Modelled binder contacts with the Vibrio DUF2787 domain-containing protein

The most distinctive residue of this site is a phenylalanine on a strand of the target, the DUF2787 domain-containing protein from Vibrio, directly preceded by two glycines. All structures and outcomes below were computed by a model, not measured, so whether any design binds is unknown.

The target sequence was: MQTLSNLGIQPTIFPISKVLKSHLNERLSQYLQASNPAVLSPQTQSITFNFKDTSYTAEEGGFHPVEIMLKRTDSNQPWTLAYITDFAYLGRVYPELERCLDFDFQSGSCFLFPACYWQSLKNNKHASELYALWETAFLQYLEMDSYNQISVRLL

The phenylalanine is F63, after G61 and G62. Around it lie acidic residues (D53, E59, E60, E143) and a helical face that includes L130, L133, W134 and Y141. The binder was an 83-residue minibinder of four helices.

The starting design was: MIDSTGSSLTILYALLQGFSINPADLREKDRLAEDVIRTGSREAYDALLEFRLRYAERYLERRGASAEAFDRLRAAYERFRRR

Structure prediction before any mutation:
């Protein structure tokens, strides 16, 4: 029975932790066990995880929504990490959730608020250090149950 | 002693990643962060972390978080303190 997933995620230009990979595996497995059928389809080419604190508003603050996308080209290929995106209400008269940090491993670029442009991940020590600190914080928040709505989308 | 190399702003920025403080409290947070940058002192760093911890605790209290969530929050901030 394939209710327990092993995503086998390919290495990234910044190392992502085994703890993060374990959480993604666990969330996929939980989703599949509640699904019909309870297995990952060979046709599935993307998995998107969304982590949300529904109490987060511009007025009250809160935990930023996070989206993590994995992709593969077919069922015999390994999964790769496409992107990790953190969203926030950023300074405007009518603030909306906007990209705050985006590590786009698929394109090899990143967006790091308050910089207002995309930069390369290649040879970017600042982005690498920020990612490591961001991941540490995300994992702490995840373990605190800070995200009260966690969803998985298969396509 | 906080390392004042070219990553000091990155470290302070990352301490705020993933969690937003409401506008009413942003001025105090910015003042404390500026003190860390200006002095590099352990006392300034501890004050910033204490402010963030208290803010996060009030936030969790408002949403009715479990005692476990508070314990994990405090443990997380102790790990940040040791850096």
């Amino acid at each position: 029975m394939q209710t327990l997933s092993n995503l086998g995620i390919q290495p990234t230009i910044f190392p992502i932790s085994k703890v993060l990979k374990s959480h993604l595996n666990e969330r996929l497995s939980q989703y599949l066990q509640a699904s019909n059928p309870a297995v990952l389809s060979p046709q599935t080419q993307s998995i998107t995880f969304n982590f949300k604190d529904t109490s987060y508003t511009a007025e009250e603050g809160g935990f930023h929504p996070v989206e993590i996308m994995l992709k593969r080209t077919d069922s015999n290929q390994p999964w790769t990490l496409a992107y990790i995106t953190d969203f926030a209400y950023l300074g405007r008269v009518y603030p909306e959730l906007e990209r705050c940090l985006d590590f786009d491993f698929q394109s090899g670029s990143c967006f790091l608020f308050p910089a207002c442009y995309w930069q390369s991940l290649k040879n970017n020590k600042h982005a690498s250090e920020l990612y490591a600190l961001w991941e540490t914080a995300f994992l702490q928040y995840l373990e605190m149950d800070s995200y009260n709505q966690i969803s998985v989308r298969l396509l | 002693m906080i390392d004042s190399t070219g990553s000091s702003l990155t470290i302070l920025y990352a301490l705020l990643q993933g969690f937003s403080i409401n506008p009413a409290d942003l001025r105090e947070k910015d003042r404390l962060a500026e003190d860390v940058i200006r002095t590099g002192s352990r006392e300034a760093y501890d004050a910033l972390l204490e402010f963030r911890l208290r803010y996060a605790e009030r936030y969790l209290e408002r949403r009715g978080a479990s005692a476990e969530a508070f314990d994990r929050l405090r443990a997380a901030y102790e790990r940040f303190r040791r850096r």

In its modelled complex, binder F19, in the loop after helix 1, packed on target G62, F63 and Y141. Y59 on helix 3 also covered F63 and hydrogen-bonded to D53, while R62 and R63 formed salt bridges with E60 and D53. This design was the first reference; each candidate below was compared with the reference of its moment.

For the candidate combining F19W and R63H, the predicted outcome was a loss of affinity, and the reference stood. F19 had packed on target G62, F63 and Y141. R63 had paired with D53 and hydrogen-bonded to the backbone of D145 and S146. The candidate's own contacts could not be placed reliably. Histidine carries less positive charge than arginine near neutral pH, which may have weakened the pairing with D53, but the swaps were not separated.

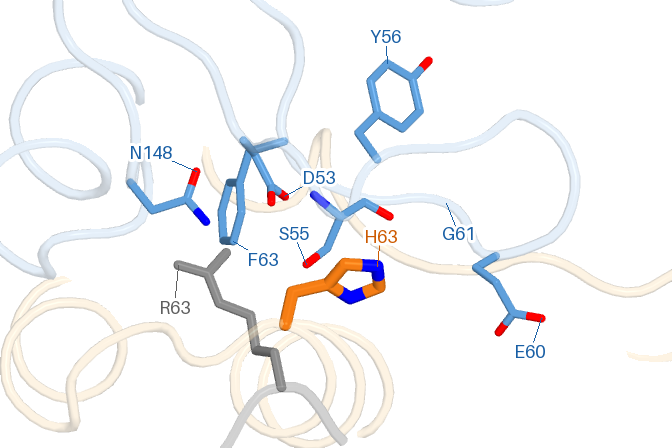
Close-up of R63H near target D53, F63 and N148, with the old side chain gray, the new one orange and the target blue, the variant being laid onto the earlier design's pose. Each close-up shows one of several predicted models, with close polar atoms joined by dashes; only those that persist from model to model count as bonds in the text.

Binding after Q17A with R63K was predicted to be far stronger, and this candidate became the reference. Q17, in the loop, had packed on target W134, with its backbone bonded to Y141; A17 packed on L101, with its backbone bonded to H64. K63 kept the salt bridge with D53 but lost the contacts with D145 and S146. Elsewhere, the N22 side chain gained a hydrogen bond to the backbone of E59. Lysine's retained positive charge probably suited D53, though neither swap can be credited alone.

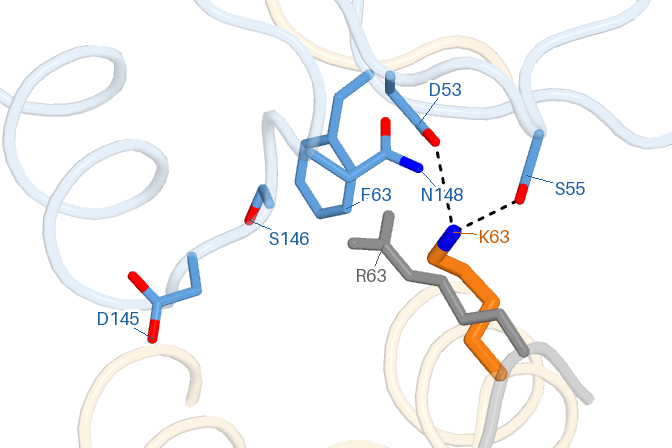
Close-up of R63K, with target D53, D145 and S146 among the residues drawn.

The variant N22P, F80R came next, with a large loss of predicted affinity; the reference was kept. The N22 side chain had bonded to the backbone of target E59, whereas P22 packed on E60. On helix 4, F80 had packed on L133 and A137, and R80 only grazed A137 and Y141. The R72 salt bridge with E143 also disappeared. Proline has no side-chain amide to replace asparagine's hydrogen bond, a likely part of the loss.

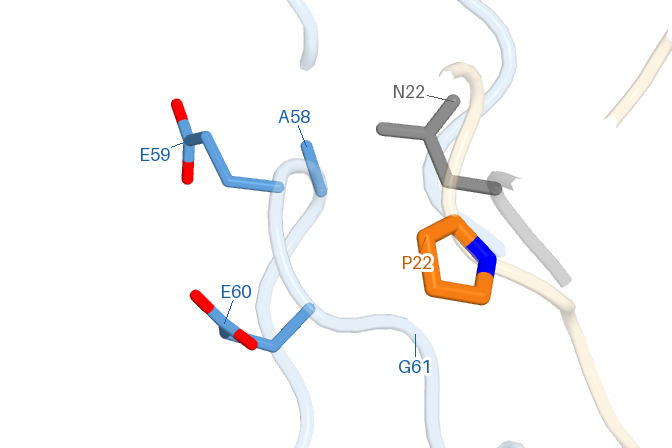
Close-up of N22P beside target A58, E59, E60 and G61.

Consider G18I with K63L, which was predicted to worsen binding greatly and was not carried forward. G18, in the loop, had shared a backbone-to-backbone hydrogen bond with target H64, and K63 had held its salt bridge with D53. No dependable arrangement emerged for either new residue. Leucine has no charge to offer D53, which may account for some of the damage.

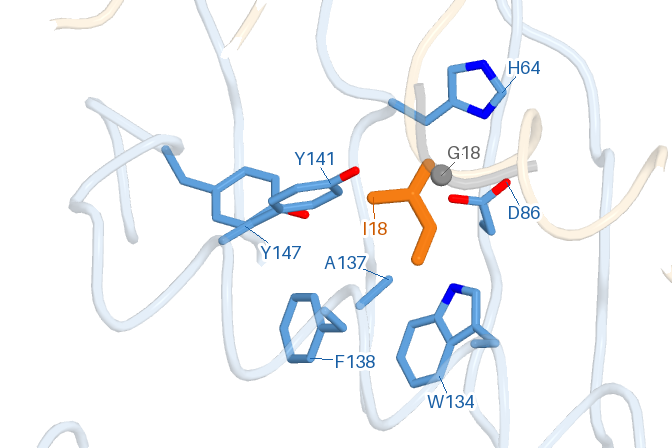
Close-up of G18I, with target H64, W134 and Y141 among the residues drawn.

For I2F, Y13F and F19V together, the predicted outcome was a large loss of affinity, so the reference remained. I2 had made no lasting contact with the target. Y13 on helix 1 had packed on P114, and F19 on G62 and F63. The model did not settle on new contacts. Valine is smaller than phenylalanine and not aromatic, so it probably offered F63 a poorer partner.

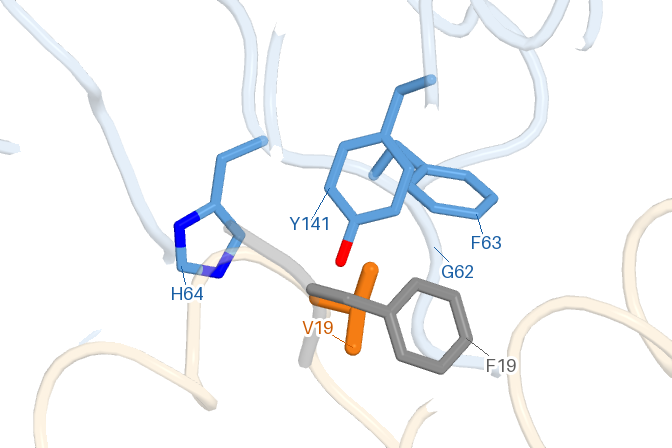
Close-up of F19V near target G62, F63, H64 and Y141.

Binding after L60K, A76V and R79A was predicted to be far weaker, leaving the reference in place. L60 on helix 3 had packed on target F63 and M144; on helix 4, A76 had packed on Q140 and R79 on T136. The contacts of the replacements remained uncertain. A charged lysine is an unlikely match for the nonpolar side chains of F63 and M144, though the other two swaps may have contributed.

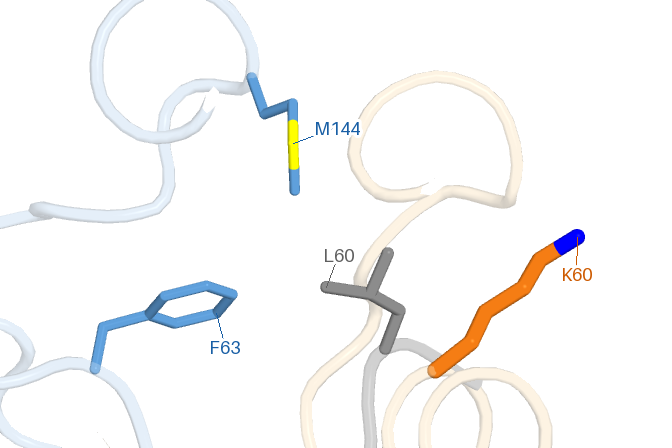
Close-up of L60K near target F63 and M144, the variant laid onto the earlier design's pose.

The variant I2V, N22Y followed, again with a large loss of predicted affinity, and it was set aside. I2 had no steady partner on the target, while N22 bonded through its side chain to the backbone of E59 and packed on E59 itself. Where Y22 would sit was unclear. Tyrosine is much larger than asparagine and lacks its amide, so it may not have preserved that contact.

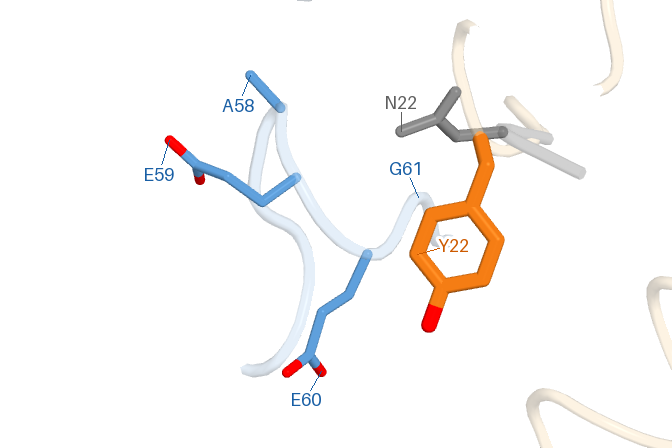
Close-up of N22Y beside target A58, E59, E60 and G61.

Consider S7E, N22H and Y59E, a combination predicted to worsen binding greatly; the reference did not change. S7 on helix 1 had only brushed target E129. N22 had held E59, and Y59 had bonded to D53 while packing on G61, G62 and F63. No firm placement was obtained for the new side chains. Two of them are acidic and replaced residues beside acidic E129 and D53, so charge repulsion is a reasonable suspicion.

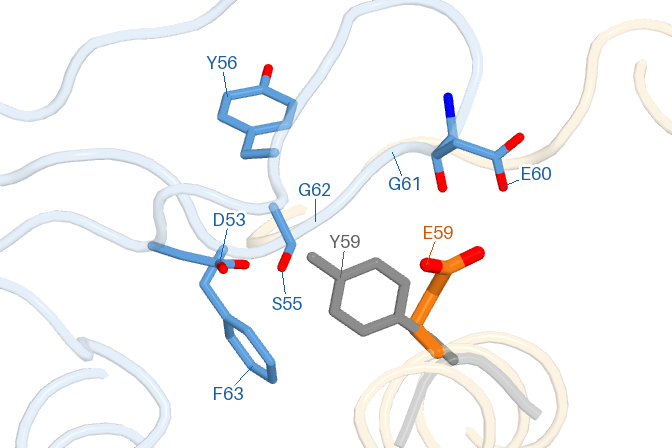
Close-up of Y59E near target D53, E60 and F63, the variant laid onto the earlier design's pose.

For A17I with R79H, the predicted outcome was a plain gain of affinity, and the candidate became the reference. A17 had packed on target L101 with its backbone bonded to H64; the backbone of I17 bonded to Y141 instead. H79 packed on T136 as R79 had, while F80 lost its contact with L133. These contacts do not explain the gain.

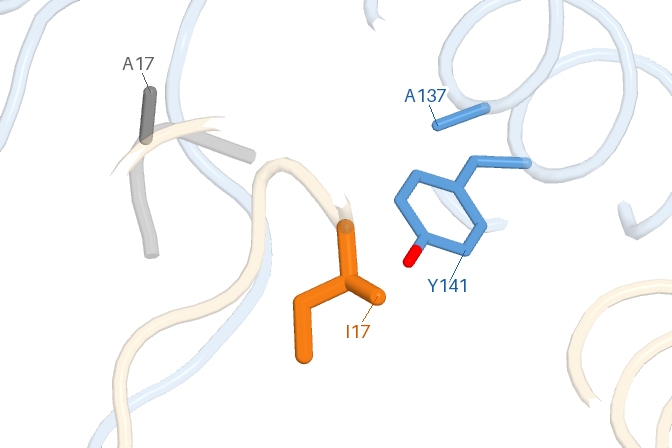
Close-up of A17I near target A137 and Y141, the old binder laid onto the new pose.

Binding after L16Q, I17A and F80R was predicted to be stronger, and this candidate replaced the reference. L16 had made no steady contact, and Q16 just grazed target H64. A17 kept the backbone bond to Y141 and packed on W134. F80 had packed on A137, whereas R80 hydrogen-bonded to Q140 and Y141. The binder also shifted, and Y13 gained packing on F113 and L130. Arginine's capacity for hydrogen bonding may have helped here, although F80R had appeared earlier in a losing pair.

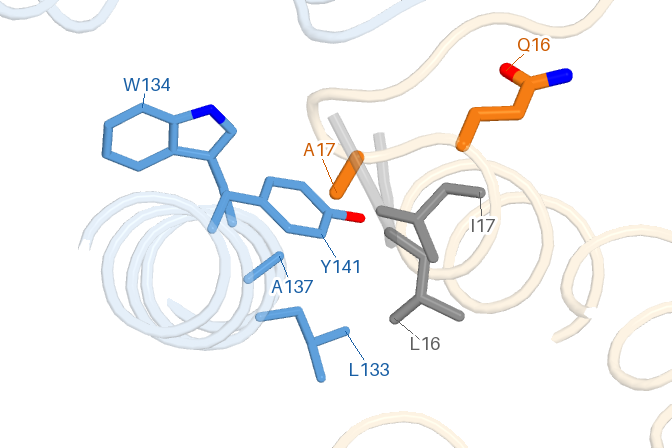
Close-up of I17A and L16Q near target L133, W134, A137 and Y141.

The variant M1L, S20T, R80H was next, with a large loss of predicted affinity; it was not adopted. M1 had no steady contact. S20, in the loop, had bonded to target Y56 and H64 and, backbone to backbone, to G62, while R80 had bonded to Q140 and Y141. The new contacts could not be resolved. Histidine is smaller than arginine and may have served Q140 and Y141 less well.

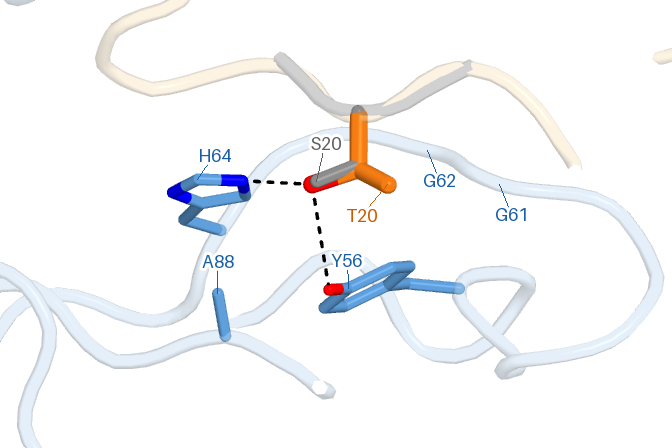
Close-up of S20T, with target Y56, G62 and H64 among the residues drawn.

Consider Y13L, Y59W and L60K, which together were predicted to worsen binding greatly, so the reference stayed. The Y13 side chain had bonded to the backbone of target F113 and packed on L112, F113, P114 and L130. Y59 had bonded to D53, S55 and the backbone of Y56, and L60 had packed on F63 and M144. The candidate's interface was left undefined. Leucine has no hydroxyl with which to keep the bond to F113, one possible cause among three swaps.

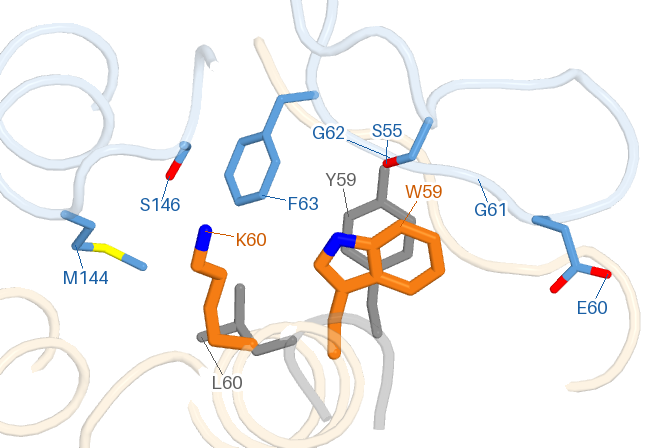
Close-up of Y59W and L60K, with target S55, F63 and M144 among the residues drawn.

For M1S, A17Q and R80Y, the predicted outcome was a large loss of affinity, and the reference held. Position 1 touched nothing before or after. A17 had packed on target W134 and bonded through its backbone to Y141, whereas Q17 merely skimmed H64 and Y141. R80 gave up Q140 and Y141; Y80 bonded to the backbone of L133 and packed there. The binder shifted, and F19 lost Y141. The new contacts at L133 apparently did not compensate.

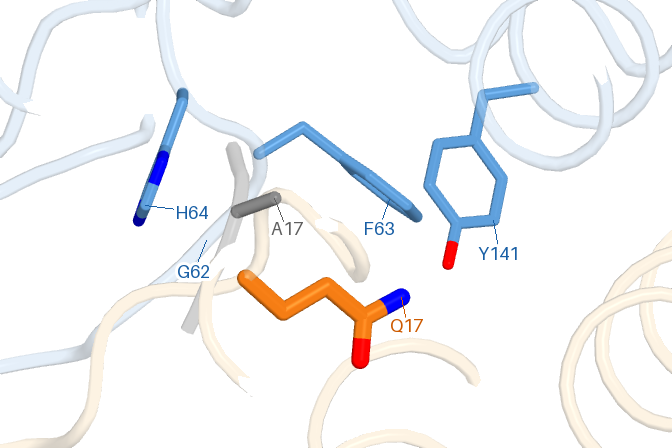
Close-up of A17Q near target G62, F63, H64 and Y141, the old binder laid onto the new pose.

Binding after N22H, L60F and R72L was predicted to be far weaker, and the candidate was dropped. N22 had bonded to the backbone of target E59, and L60 had packed on F63 and M144. R72 on helix 4 had formed a salt bridge with E143, bonded to its backbone and packed on M144. Nothing definite could be said of the replacements' contacts. Uncharged leucine cannot form the salt bridge with E143, a probable contributor.

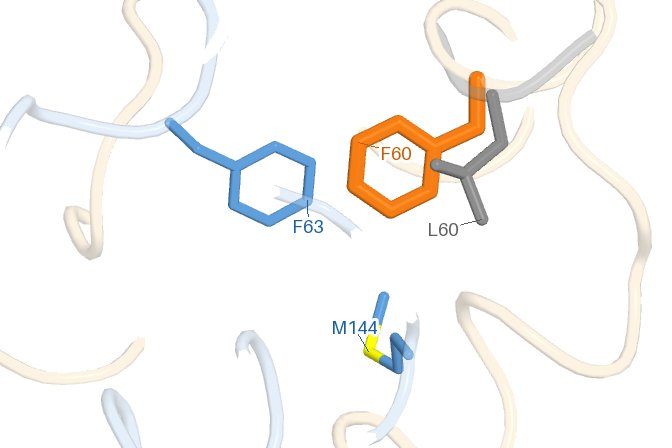
Close-up of L60F near target F63 and M144, the variant laid onto the earlier design's pose.

The variant T10V, P23A, R80L showed a large loss of predicted affinity, and the reference was retained. T10 on helix 1 had bonded to target H126; V10 packed on H126, E129 and L130 without that bond. At the start of helix 2, P23 had no steady contact, but A23 gained a backbone-to-backbone bond with E59. R80 lost its bonds to Q140 and Y141, and L80 hardly met L133. Valine and leucine side chains cannot hydrogen-bond, which may outweigh the added packing.

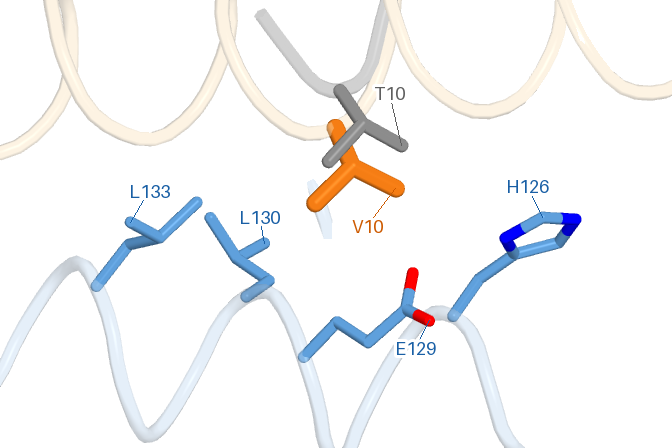
Close-up of T10V near target H126, E129, L130 and L133.

Consider D3Y with D46E, which was predicted to leave binding about the same; the reference was not replaced. D3 lies in the loop before helix 1 and D46 on helix 3. Neither the old nor the new residues had steady contact with the target, which fits the absence of a clear effect.

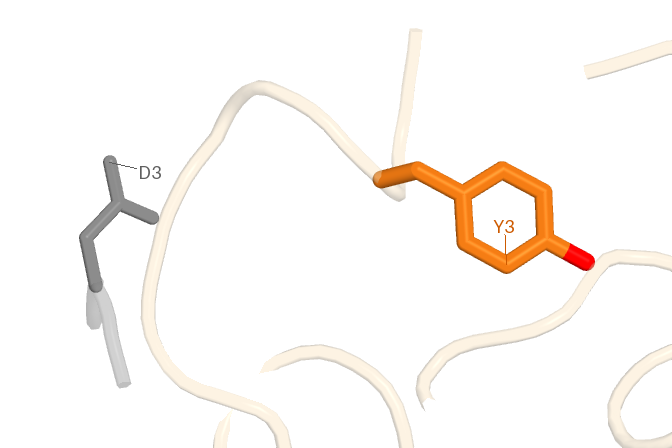
Close-up of D3Y, the old binder laid onto the new pose, with no target residue close enough to be drawn.

For A17Q, F19P and K63R, the predicted outcome was a large loss of affinity, and the reference persisted. A17 had packed on target W134, F19 on G62, F63 and Y141, and K63 had paired with D53 and bonded to the backbone of S146. The new interface was not predicted with confidence. Proline lacks the aromatic ring that F19 offered F63, a likely handicap, while K63R at least conserved the charge.

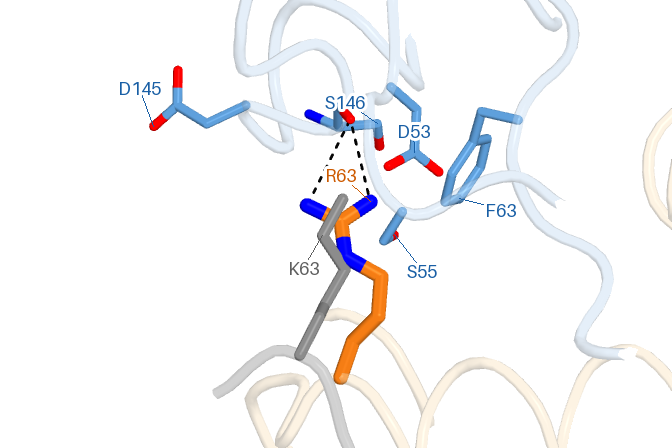
Close-up of K63R near target D53, S55, F63, D145 and S146.

Binding after Y13Q, P23R and D35E was predicted to be stronger, and this candidate became the reference. The Q13 side chain bonded to H126 and to the backbone of target L112 and F113, while still packing on P114 and L130. R23, where P23 had been idle, packed on E59 and R92 and bonded to the backbone of both, through its own backbone at E59 and its side chain at R92. Position 35 on helix 2 touched nothing in either form. Glutamine's polar amide may suit this mixed surface, but its share cannot be isolated.

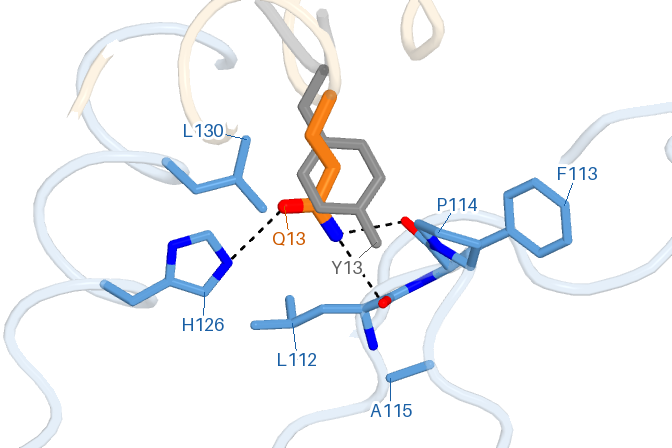
Close-up of Y13Q, with target L112, F113, H126 and L130 among the residues drawn.

The variant Y45F, Y77F gave a large loss of predicted affinity, and the reference was unchanged. Y45 on helix 3 and Y77 on helix 4 had no steady contact with the target, and neither did their replacements. The only recorded change at the interface was the loss of the salt bridge between R72 and target E143. Why removing two distant hydroxyls should have this effect is not clear from the contacts.

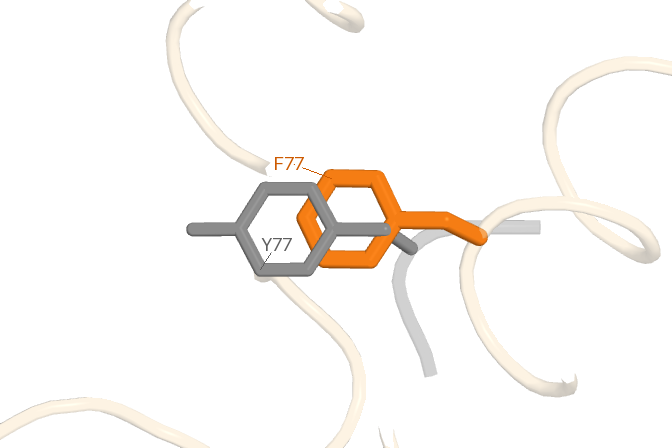
Close-up of Y77F, the old binder laid onto the new pose, with no target residue close enough to be drawn.

The overall best was therefore the candidate with Y13Q, P23R and D35E, built on the earlier accepted swaps and predicted to bind far better than the starting design.

Its sequence was: MIDSTGSSLTILQALQAGFSINRADLREKDRLAEEVIRTGSREAYDALLEFRLRYAERYLERKGASAEAFDRLRAAYEHRRRR

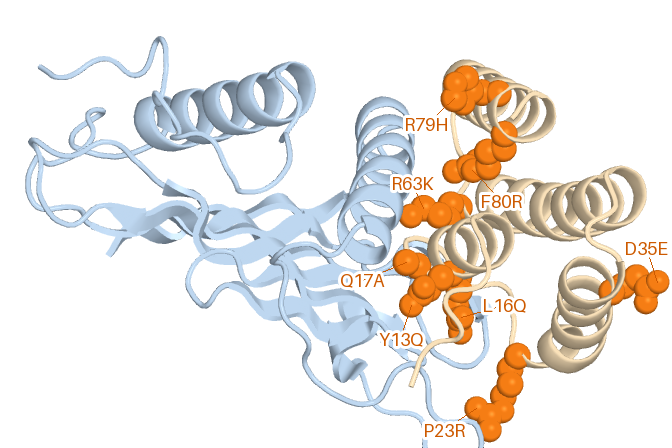
The whole final complex, with the target pale blue, the binder pale orange and the side chains that differ from the start shown as orange spheres.

Taken together, the predictions favor a binder that covers F63 with F19, Y59 and L60; every replacement tried at these positions fell in a losing candidate. They also favor positive charge opposite the target's acids: K63 for D53, R62 for E60 and R72 for E143. Lysine at position 63 appeared in every improved design, but the losing K63R came with two other swaps.

In the loop, the predictions favor G18 and S20, which bond to H64 and G62, and a small residue at position 17. Alanine there featured in two gains and isoleucine in one, while a return to glutamine accompanied two losses. N22 is best left alone, since proline, tyrosine and histidine all came with losses. On the helices, polar side chains that can also pack look suitable: T10 and Q13 near H126, R23 near E59 and R92, and R80 near Y141, though F80R both lost and gained in different company.

What to avoid, on this evidence, is acid beside D53, lysine against F63 and M144, and the assumption that residues away from the target are all free to change: D3 and D46 tolerated their swaps, but the Y45 and Y77 pair did not. Nearly all these swaps were tested in combination, so each lesson is a preference to test singly, not a rule.